# Swapping residues in an antibody against a DUF1653 domain-containing protein

The target is a DUF1653 domain-containing protein: MSLQRGIYQHYKGNLYQVFSVAKHSETEEELVVYQCLYGDYSTWVRPLEMFTETLKMADGSIVPRFKLIQST

The starting antibody Fv, with heavy (HC) and light (LC) chains each numbered sequentially: VH: EVQLVQSGAEVKKPGASVKVSCKASGYTITKDDLHWVRQAPGQGLEWIGGILSDDGQIIYRRKFQGRVTMTADTSTSTVYMELSSLRSEDTAVYYCARDKETEPFYWGQGTLVTVSS VL: DVQVTQSPSSLSASVGDRVTITCRSSQSVPYYENIYLLSWYLHKPGKAPQLLIYEASYRASGVPDRFSGSGSGTDFTLTISSLQPEDFATYYCMQLYNSPYTFGQGTKVEIK

Computed backbone of the complex, before any changes:
Amino acid sequence: MSLQRGIYQHYKGNLYQVFSVAKHSETEEELVVYQCLYGDYSTWVRPLEMFTETLKMADGSIVPRFKLIQST
Amino acid sequence: EVQLVQSGAEVKKPGASVKVSCKASGYTITKDDLHWVRQAPGQGLEWIGGILSDDGQIIYRRKFQGRVTMTADTSTSTVYMELSSLRSEDTAVYYCARDKETEPFYWGQGTLVTVSS
Amino acid sequence: DVQVTQSPSSLSASVGDRVTITCRSSQSVPYYENIYLLSWYLHKPGKAPQLLIYEASYRASGVPDRFSGSGSGTDFTLTISSLQPEDFATYYCMQLYNSPYTFGQGTKVEIK
Repeated sequence: MSLQRGIYQHYKGNLYQVFSVAKHSETEEELVVYQCLYGDYSTWVRPLEMFTETLKMADGSIVPRFKLIQST
Repeated sequence: EVQLVQSGAEVKKPGASVKVSCKASGYTITKDDLHWVRQAPGQGLEWIGGILSDDGQIIYRRKFQGRVTMTADTSTSTVYMELSSLRSEDTAVYYCARDKETEPFYWGQGTLVTVSS
Repeated sequence: DVQVTQSPSSLSASVGDRVTITCRSSQSVPYYENIYLLSWYLHKPGKAPQLLIYEASYRASGVPDRFSGSGSGTDFTLTISSLQPEDFATYYCMQLYNSPYTFGQGTKVEIK
């Protein structure tokens, strides 16, 4: 299962460039590889299931934690 | 019930560093964002930076970049903020605050840091 | 960076008065999915700030219903429908849309 590469927006507004989904060599856990488009512009990994989570807002709406806003 | 308990007041000389602790109880510190905010005498609230739980990243406000370091110790549920090269204008009450997803900012009691020669 | 500006900077009022404080953001406090990440805090000297309103219009747990928030885009309002003695404090809005997160300069509500 792959995640669309592109620019994602965290529900609190910060932007991220997602490069790929990698597999952890020892645990086989899928990890999203991404770069912050703010601050120090560092590159990070996050478990795929955590990256693709949704959350329930005060008005009851269900929103993604990271929303794809532009494919690359 | 979540509580944030901060370390006690500090008096420092210009040029020194201070490290303020913020111990959380009632939740895992990696679940919520944790922020540092200060208020200098006669001034408003000023965001310094934070540790974002969703991506584990640490963000500093630009004016503090290079002088502030934030760290977390998950084994003790404690977050730290260290501010270096202190100046008299760094005299302030420093607050930690947790940001529970969409319900922002439940605050610690504050830590007074006084920088005087 | 997104700046937020409060109005007025201070006001004098009596117990029972209706108080309105506004917060203007330098950019739309945008939001996908119709959520505005703007919050309001009450702050008294010697005490930690207290969350009043989050997501522009939702009261935090334990906050009396005399406090309400409204607004969208760049313009937001905190209303206290009937001011109580414990409400004399400084109020701050804060945008949480885009880092660095920023507070308004504060509005001091004083006894007339």

However plausible they look, the structures and binding effects here are computed, not measured.

Trial 1. Problem: HC Asp55 hydrogen-bonds to target Tyr16, and LC Ile35 rests against target Met57. What do HC D55I and LC I35V do? Solution: The pair is predicted to bind better and becomes the running best. Val35 keeps the methionine contact, while Ile55 meets target His10, whose ring may suit a nonpolar neighbour.

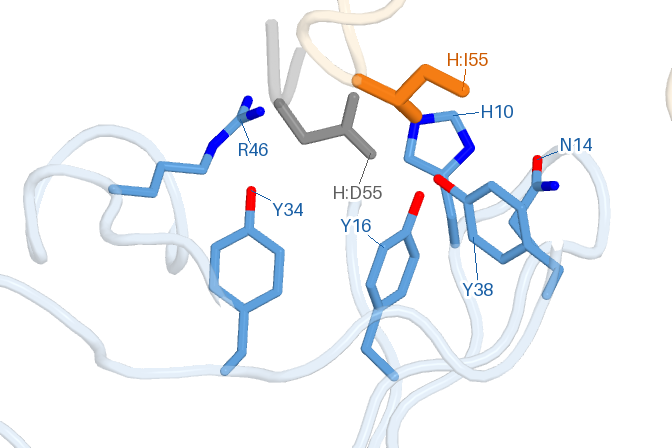
HC D55I, with the old side chain in gray, the new in orange, and target residues including His10 and Tyr16 in blue. In every panel, a dashed line is a polar contact in that particular model; the description keeps to bonds found in a majority of the models.

Trial 2. Problem: LC Glu33 touches target Val63 and salt-bridges target Lys67, while LC Ser99 has no steady partner. How do LC E33F and S99T fare? Solution: They rank far worse. No reliable pose emerges, but phenylalanine cannot form the salt bridge, which may contribute.

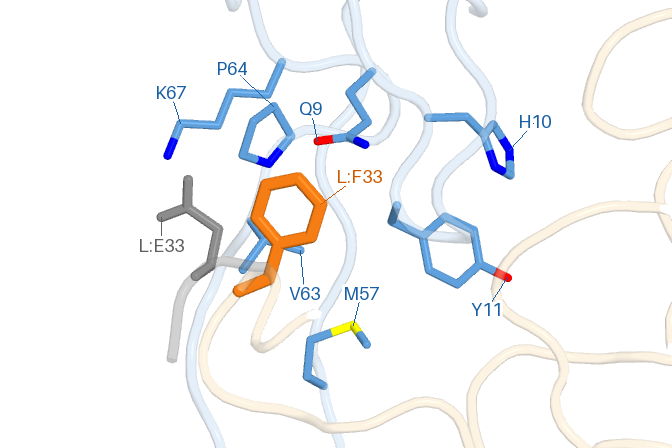
LC E33F beside target Val63 and Lys67.

Trial 3. Problem: HC Asp99 salt-bridges target Lys12, and LC Tyr58 lies against target Ala58 and Asp59. What follows from HC D99E and LC Y58K? Solution: The predicted effect is negative. The new arrangement is uncertain, so either the longer acid or the missing ring could be responsible.

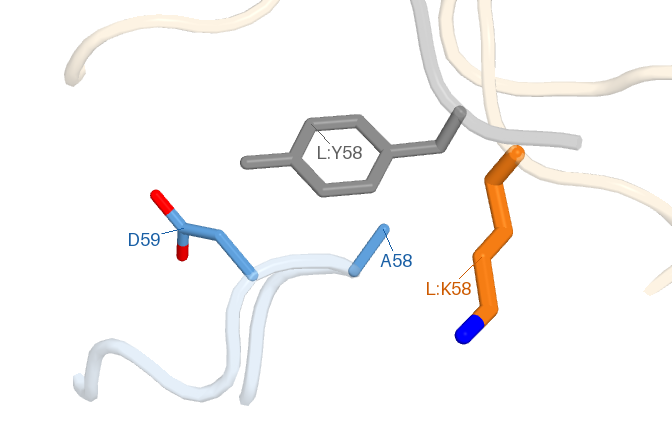
LC Y58K near target Ala58 and Asp59.

Trial 4. Problem: LC Glu55 hydrogen-bonds to the backbone of target Ala58, and LC Tyr97 contacts target Lys12 and Gly13. What about LC E55M and Y97T? Solution: This is a poorer predicted binder. Met55 touches target Met57 and Ala58, and Thr97 makes a backbone hydrogen bond with Gly13. These may not repay the loss of glutamate's hydrogen bond and tyrosine's broad surface.

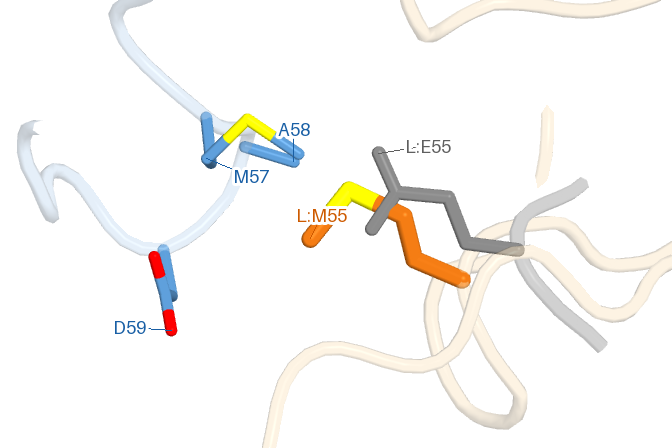
LC E55M with target Met57, Ala58 and Asp59.

Trial 5. Problem: HC Ile55 touches target His10, while HC Glu101 contacts target Leu55 and salt-bridges target Arg65. How do HC I55D and E101G compare? Solution: The design ranks worse. Both new residues only graze the target, so lost packing and lost charge pairing are both likely costs.

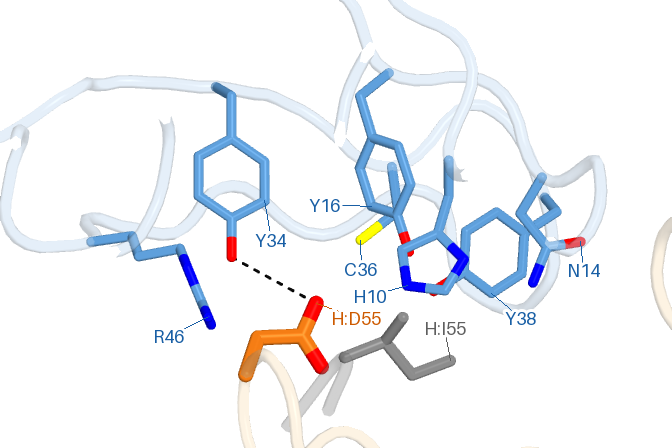
HC I55D among target His10, Tyr16 and Tyr38.

Trial 6. Problem: HC Glu101 pairs with target Arg65, and LC Leu37 sits against target Tyr11 and Lys12. What if HC E101G comes with LC L37Y? Solution: The combination is predicted to be damaging. Its pose is unresolved, though a second setback involving Gly101 suggests the glutamate is useful.

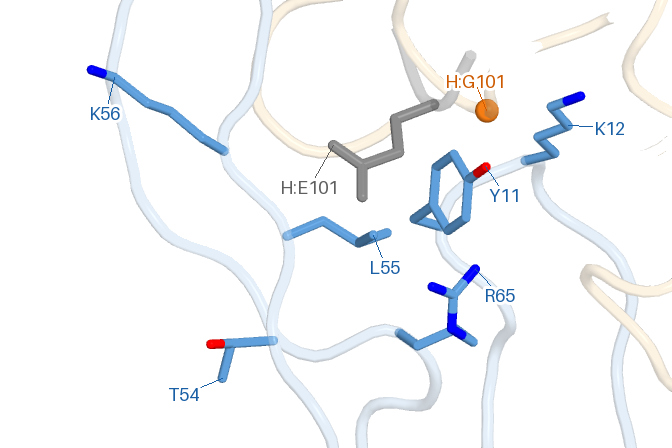
HC E101G near target Tyr11, Leu55 and Arg65.

Trial 7. Problem: HC Asp54 hydrogen-bonds to target His10 and salt-bridges target Arg46 and Arg65. LC Tyr32 contacts target Tyr11, Met57, Pro64 and Lys67. What do HC D54Q and LC Y32M bring? Solution: Predicted binding is far worse. There is no dependable structure, but removing an acid between two arginines could be costly, as could losing the ring.

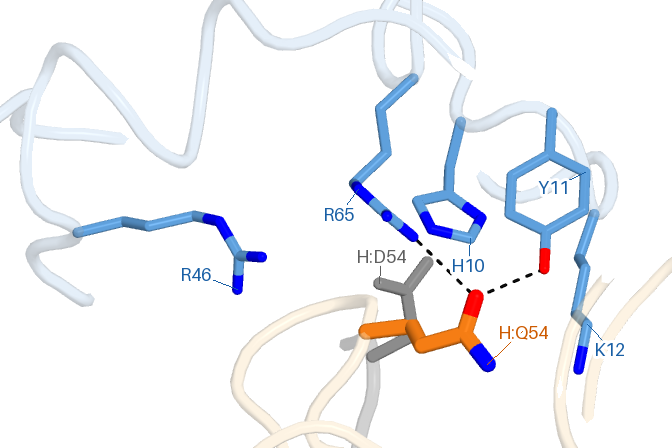
HC D54Q with target His10, Arg46 and Arg65.

Trial 8. Problem: LC Pro30 has no consistent target contact, and LC Asn98 hydrogen-bonds to target Asn14. Where do LC P30L and N98Y lead? Solution: They are predicted to be advantageous, and both join the running best. Tyr98 lies against target Gln9 and Leu15, while Leu30 just brushes target Lys67. Neighbouring LC Tyr31 gains contacts with target Gln9 and His10, so the benefit may come from direct packing, a shifted loop, or both.

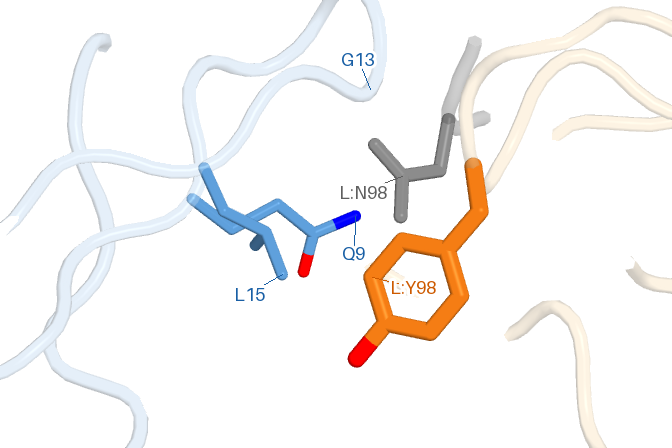
LC N98Y near target Gln9 and Leu15, with the old binder laid onto the new pose.

Trial 9. Problem: HC Ile55 now touches target His10 and Tyr16, and LC Tyr98 touches target Gln9 and Leu15. What happens with HC I55L and LC Y98L? Solution: The result ranks far better and becomes the running best. Leu98 keeps both partners, and Leu55 adds target Phe66 to its own. HC Lys100 and Glu101 gain backbone hydrogen bonds, although two salt bridges disappear elsewhere. Leucine's shape may fit one or both sites more snugly.

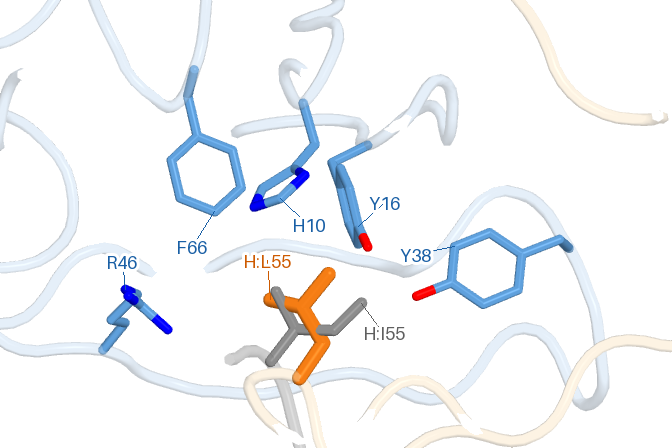
HC I55L among target His10, Tyr16 and Phe66.

Trial 10. Problem: LC Leu98 contacts target Gln9 and Leu15, and LC Ser99 shares a backbone hydrogen bond with target Gly13. How do LC L98Y and S99T perform? Solution: They are predicted to bind worse. Those contacts persist, and Thr99 adds a hydrogen bond to target Asn14, so local contacts do not explain the drop. Altered HC contacts with target Lys12 and Tyr38 might.

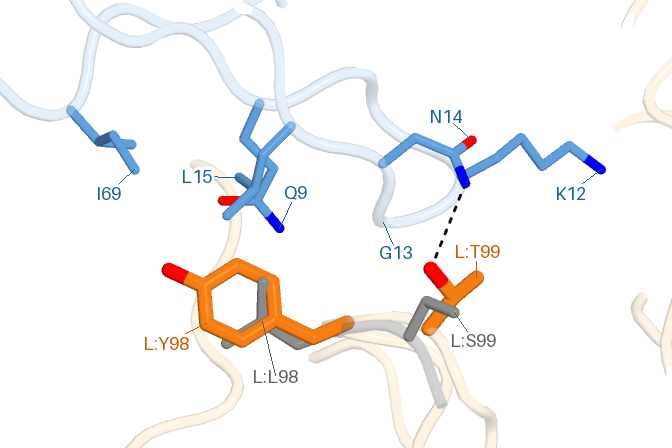
LC L98Y and S99T with target Gln9, Gly13, Asn14 and Leu15.

Trial 11. Problem: HC Asp99 salt-bridges target Lys12, and LC Ser99 bonds to target Gly13. What does combining HC D99E with LC S99T do? Solution: The swaps are predicted to be tolerated, ranking about level, and the running best stays. Glu99 touches Lys12 without the bridge, but HC Asp33 forms one and Thr99 adds hydrogen bonds, perhaps compensating. This hints that their companion swaps caused the losses in trials 2, 3 and 10, though the first two had a different background.

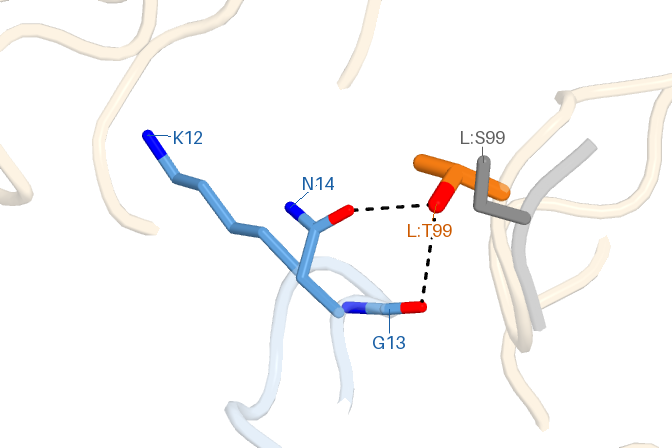
LC S99T beside target Lys12, Gly13 and Asn14.

Trial 12. Problem: HC Asp54 salt-bridges target Arg46, and LC Leu98 rests on target Gln9 and Leu15. What comes of HC D54Y and LC L98V? Solution: The predicted effect is strongly negative. Tyr54 touches target His10, Arg46, Glu53, Arg65 and Phe66, while Val98 scarcely reaches the surface. The extra contacts apparently cannot offset the lost charge, the shorter side chain, or both.

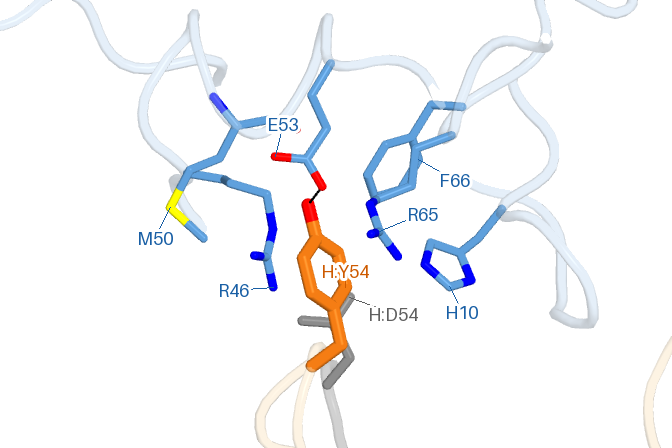
HC D54Y among target His10, Arg46, Glu53 and Arg65.

Trial 13. Problem: HC Glu101 engages target Tyr11, Lys12, Leu55 and Arg65. LC Tyr31 nestles against target His10, Tyr11 and Val63 and hydrogen-bonds to nearby target backbone. What about HC E101Y and LC Y31Q? Solution: This is a far poorer predicted binder. It cannot be placed with confidence, plausibly because two well-connected side chains go at once.

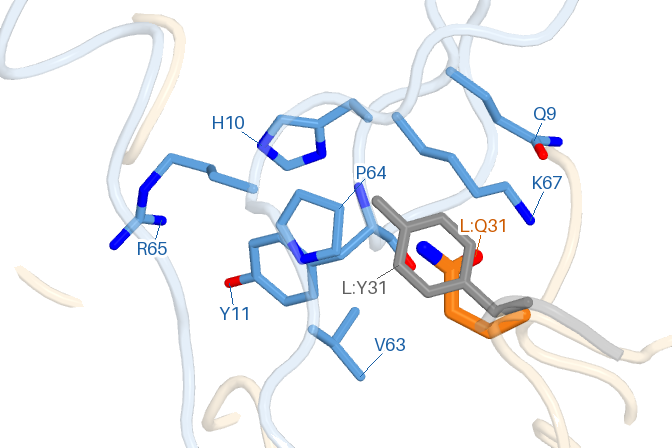
LC Y31Q with target Gln9, Tyr11, Val63 and Lys67.

Trial 14. Problem: HC Leu55 contacts target His10, Tyr16 and Phe66, and LC Leu98 contacts target Gln9 and Leu15. What if HC L55D and LC L98N restore the starting residues? Solution: The design ranks far worse. Asp55 turns to target Tyr38 and Trp44, and Asn98 only skims target Gly13. Giving up the two nonpolar contact patches probably explains it.

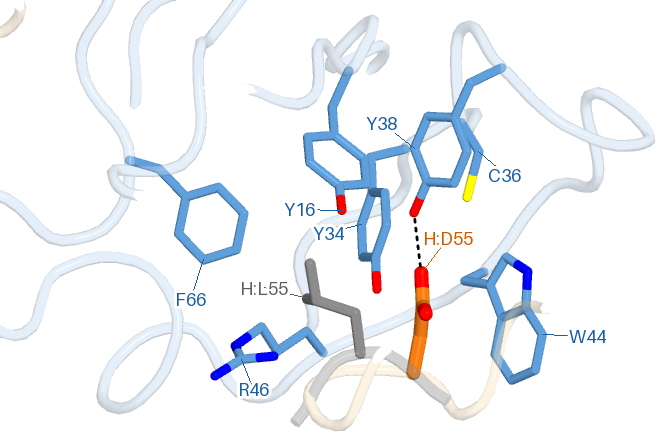
HC L55D near target Tyr16, Tyr38, Trp44 and Phe66.

Trial 15. Problem: HC Asp99 salt-bridges target Lys12, while LC Leu37 lightly touches target Tyr11 and Met57. How do HC D99N and LC L37P fare? Solution: They are predicted to be damaging. Asn99 hardly meets Lys12, and Pro37 has no stable contact. The missing charge may matter, and proline may also distort its loop.

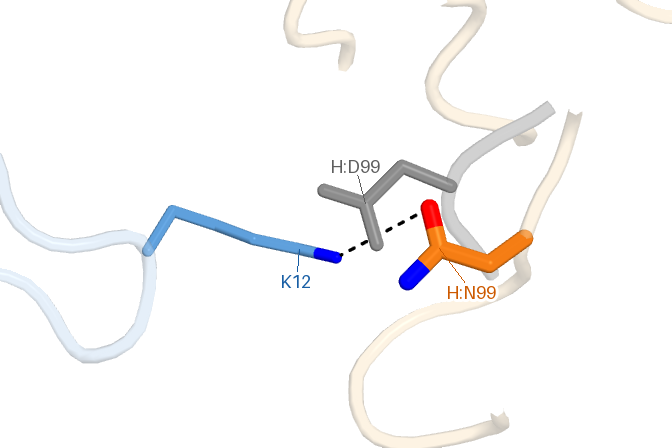
HC D99N beside target Lys12.

The overall best comes from trial 9 and carries HC D55L with LC P30L, I35V and N98L. It is predicted to bind far better than the start, with a confidently modelled interface.

Its sequence: VH: EVQLVQSGAEVKKPGASVKVSCKASGYTITKDDLHWVRQAPGQGLEWIGGILSDLGQIIYRRKFQGRVTMTADTSTSTVYMELSSLRSEDTAVYYCARDKETEPFYWGQGTLVTVSS VL: DVQVTQSPSSLSASVGDRVTITCRSSQSVLYYENVYLLSWYLHKPGKAPQLLIYEASYRASGVPDRFSGSGSGTDFTLTISSLQPEDFATYYCMQLYLSPYTFGQGTKVEIK

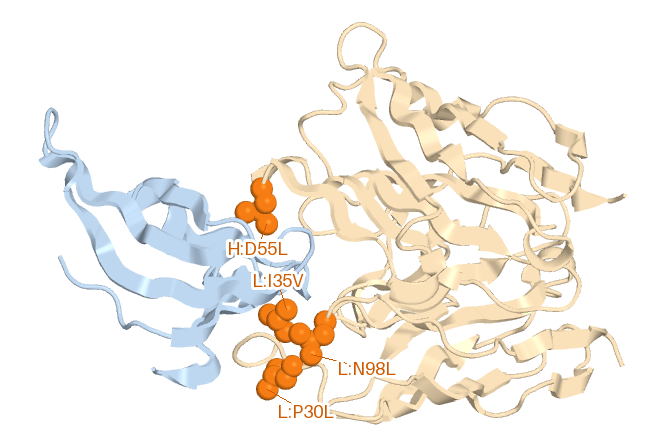
The final complex, with the target in pale blue, the binder in pale orange and side chains that differ from the start as orange spheres.

What does this target want from a binder? The predictions favor leucine at HC 55, against target His10, Tyr16 and Phe66, and at LC 98, against target Gln9 and Leu15. They also favor acids at HC 54, 99 and 101, facing target Arg46, Lys12 and Arg65 respectively. Tyrosine at LC 31 supplies both packing and hydrogen bonds, while LC Glu55 and Tyr58 cover the target's Ala58 loop.

Designs rank worse when they remove those acids, replace contacting LC tyrosines at 31, 32, 58 or 97, or put short polar residues at the two leucine sites. Because every swap came with another, these preferences remain inferences, and additional contacts alone do not guarantee better predicted binding.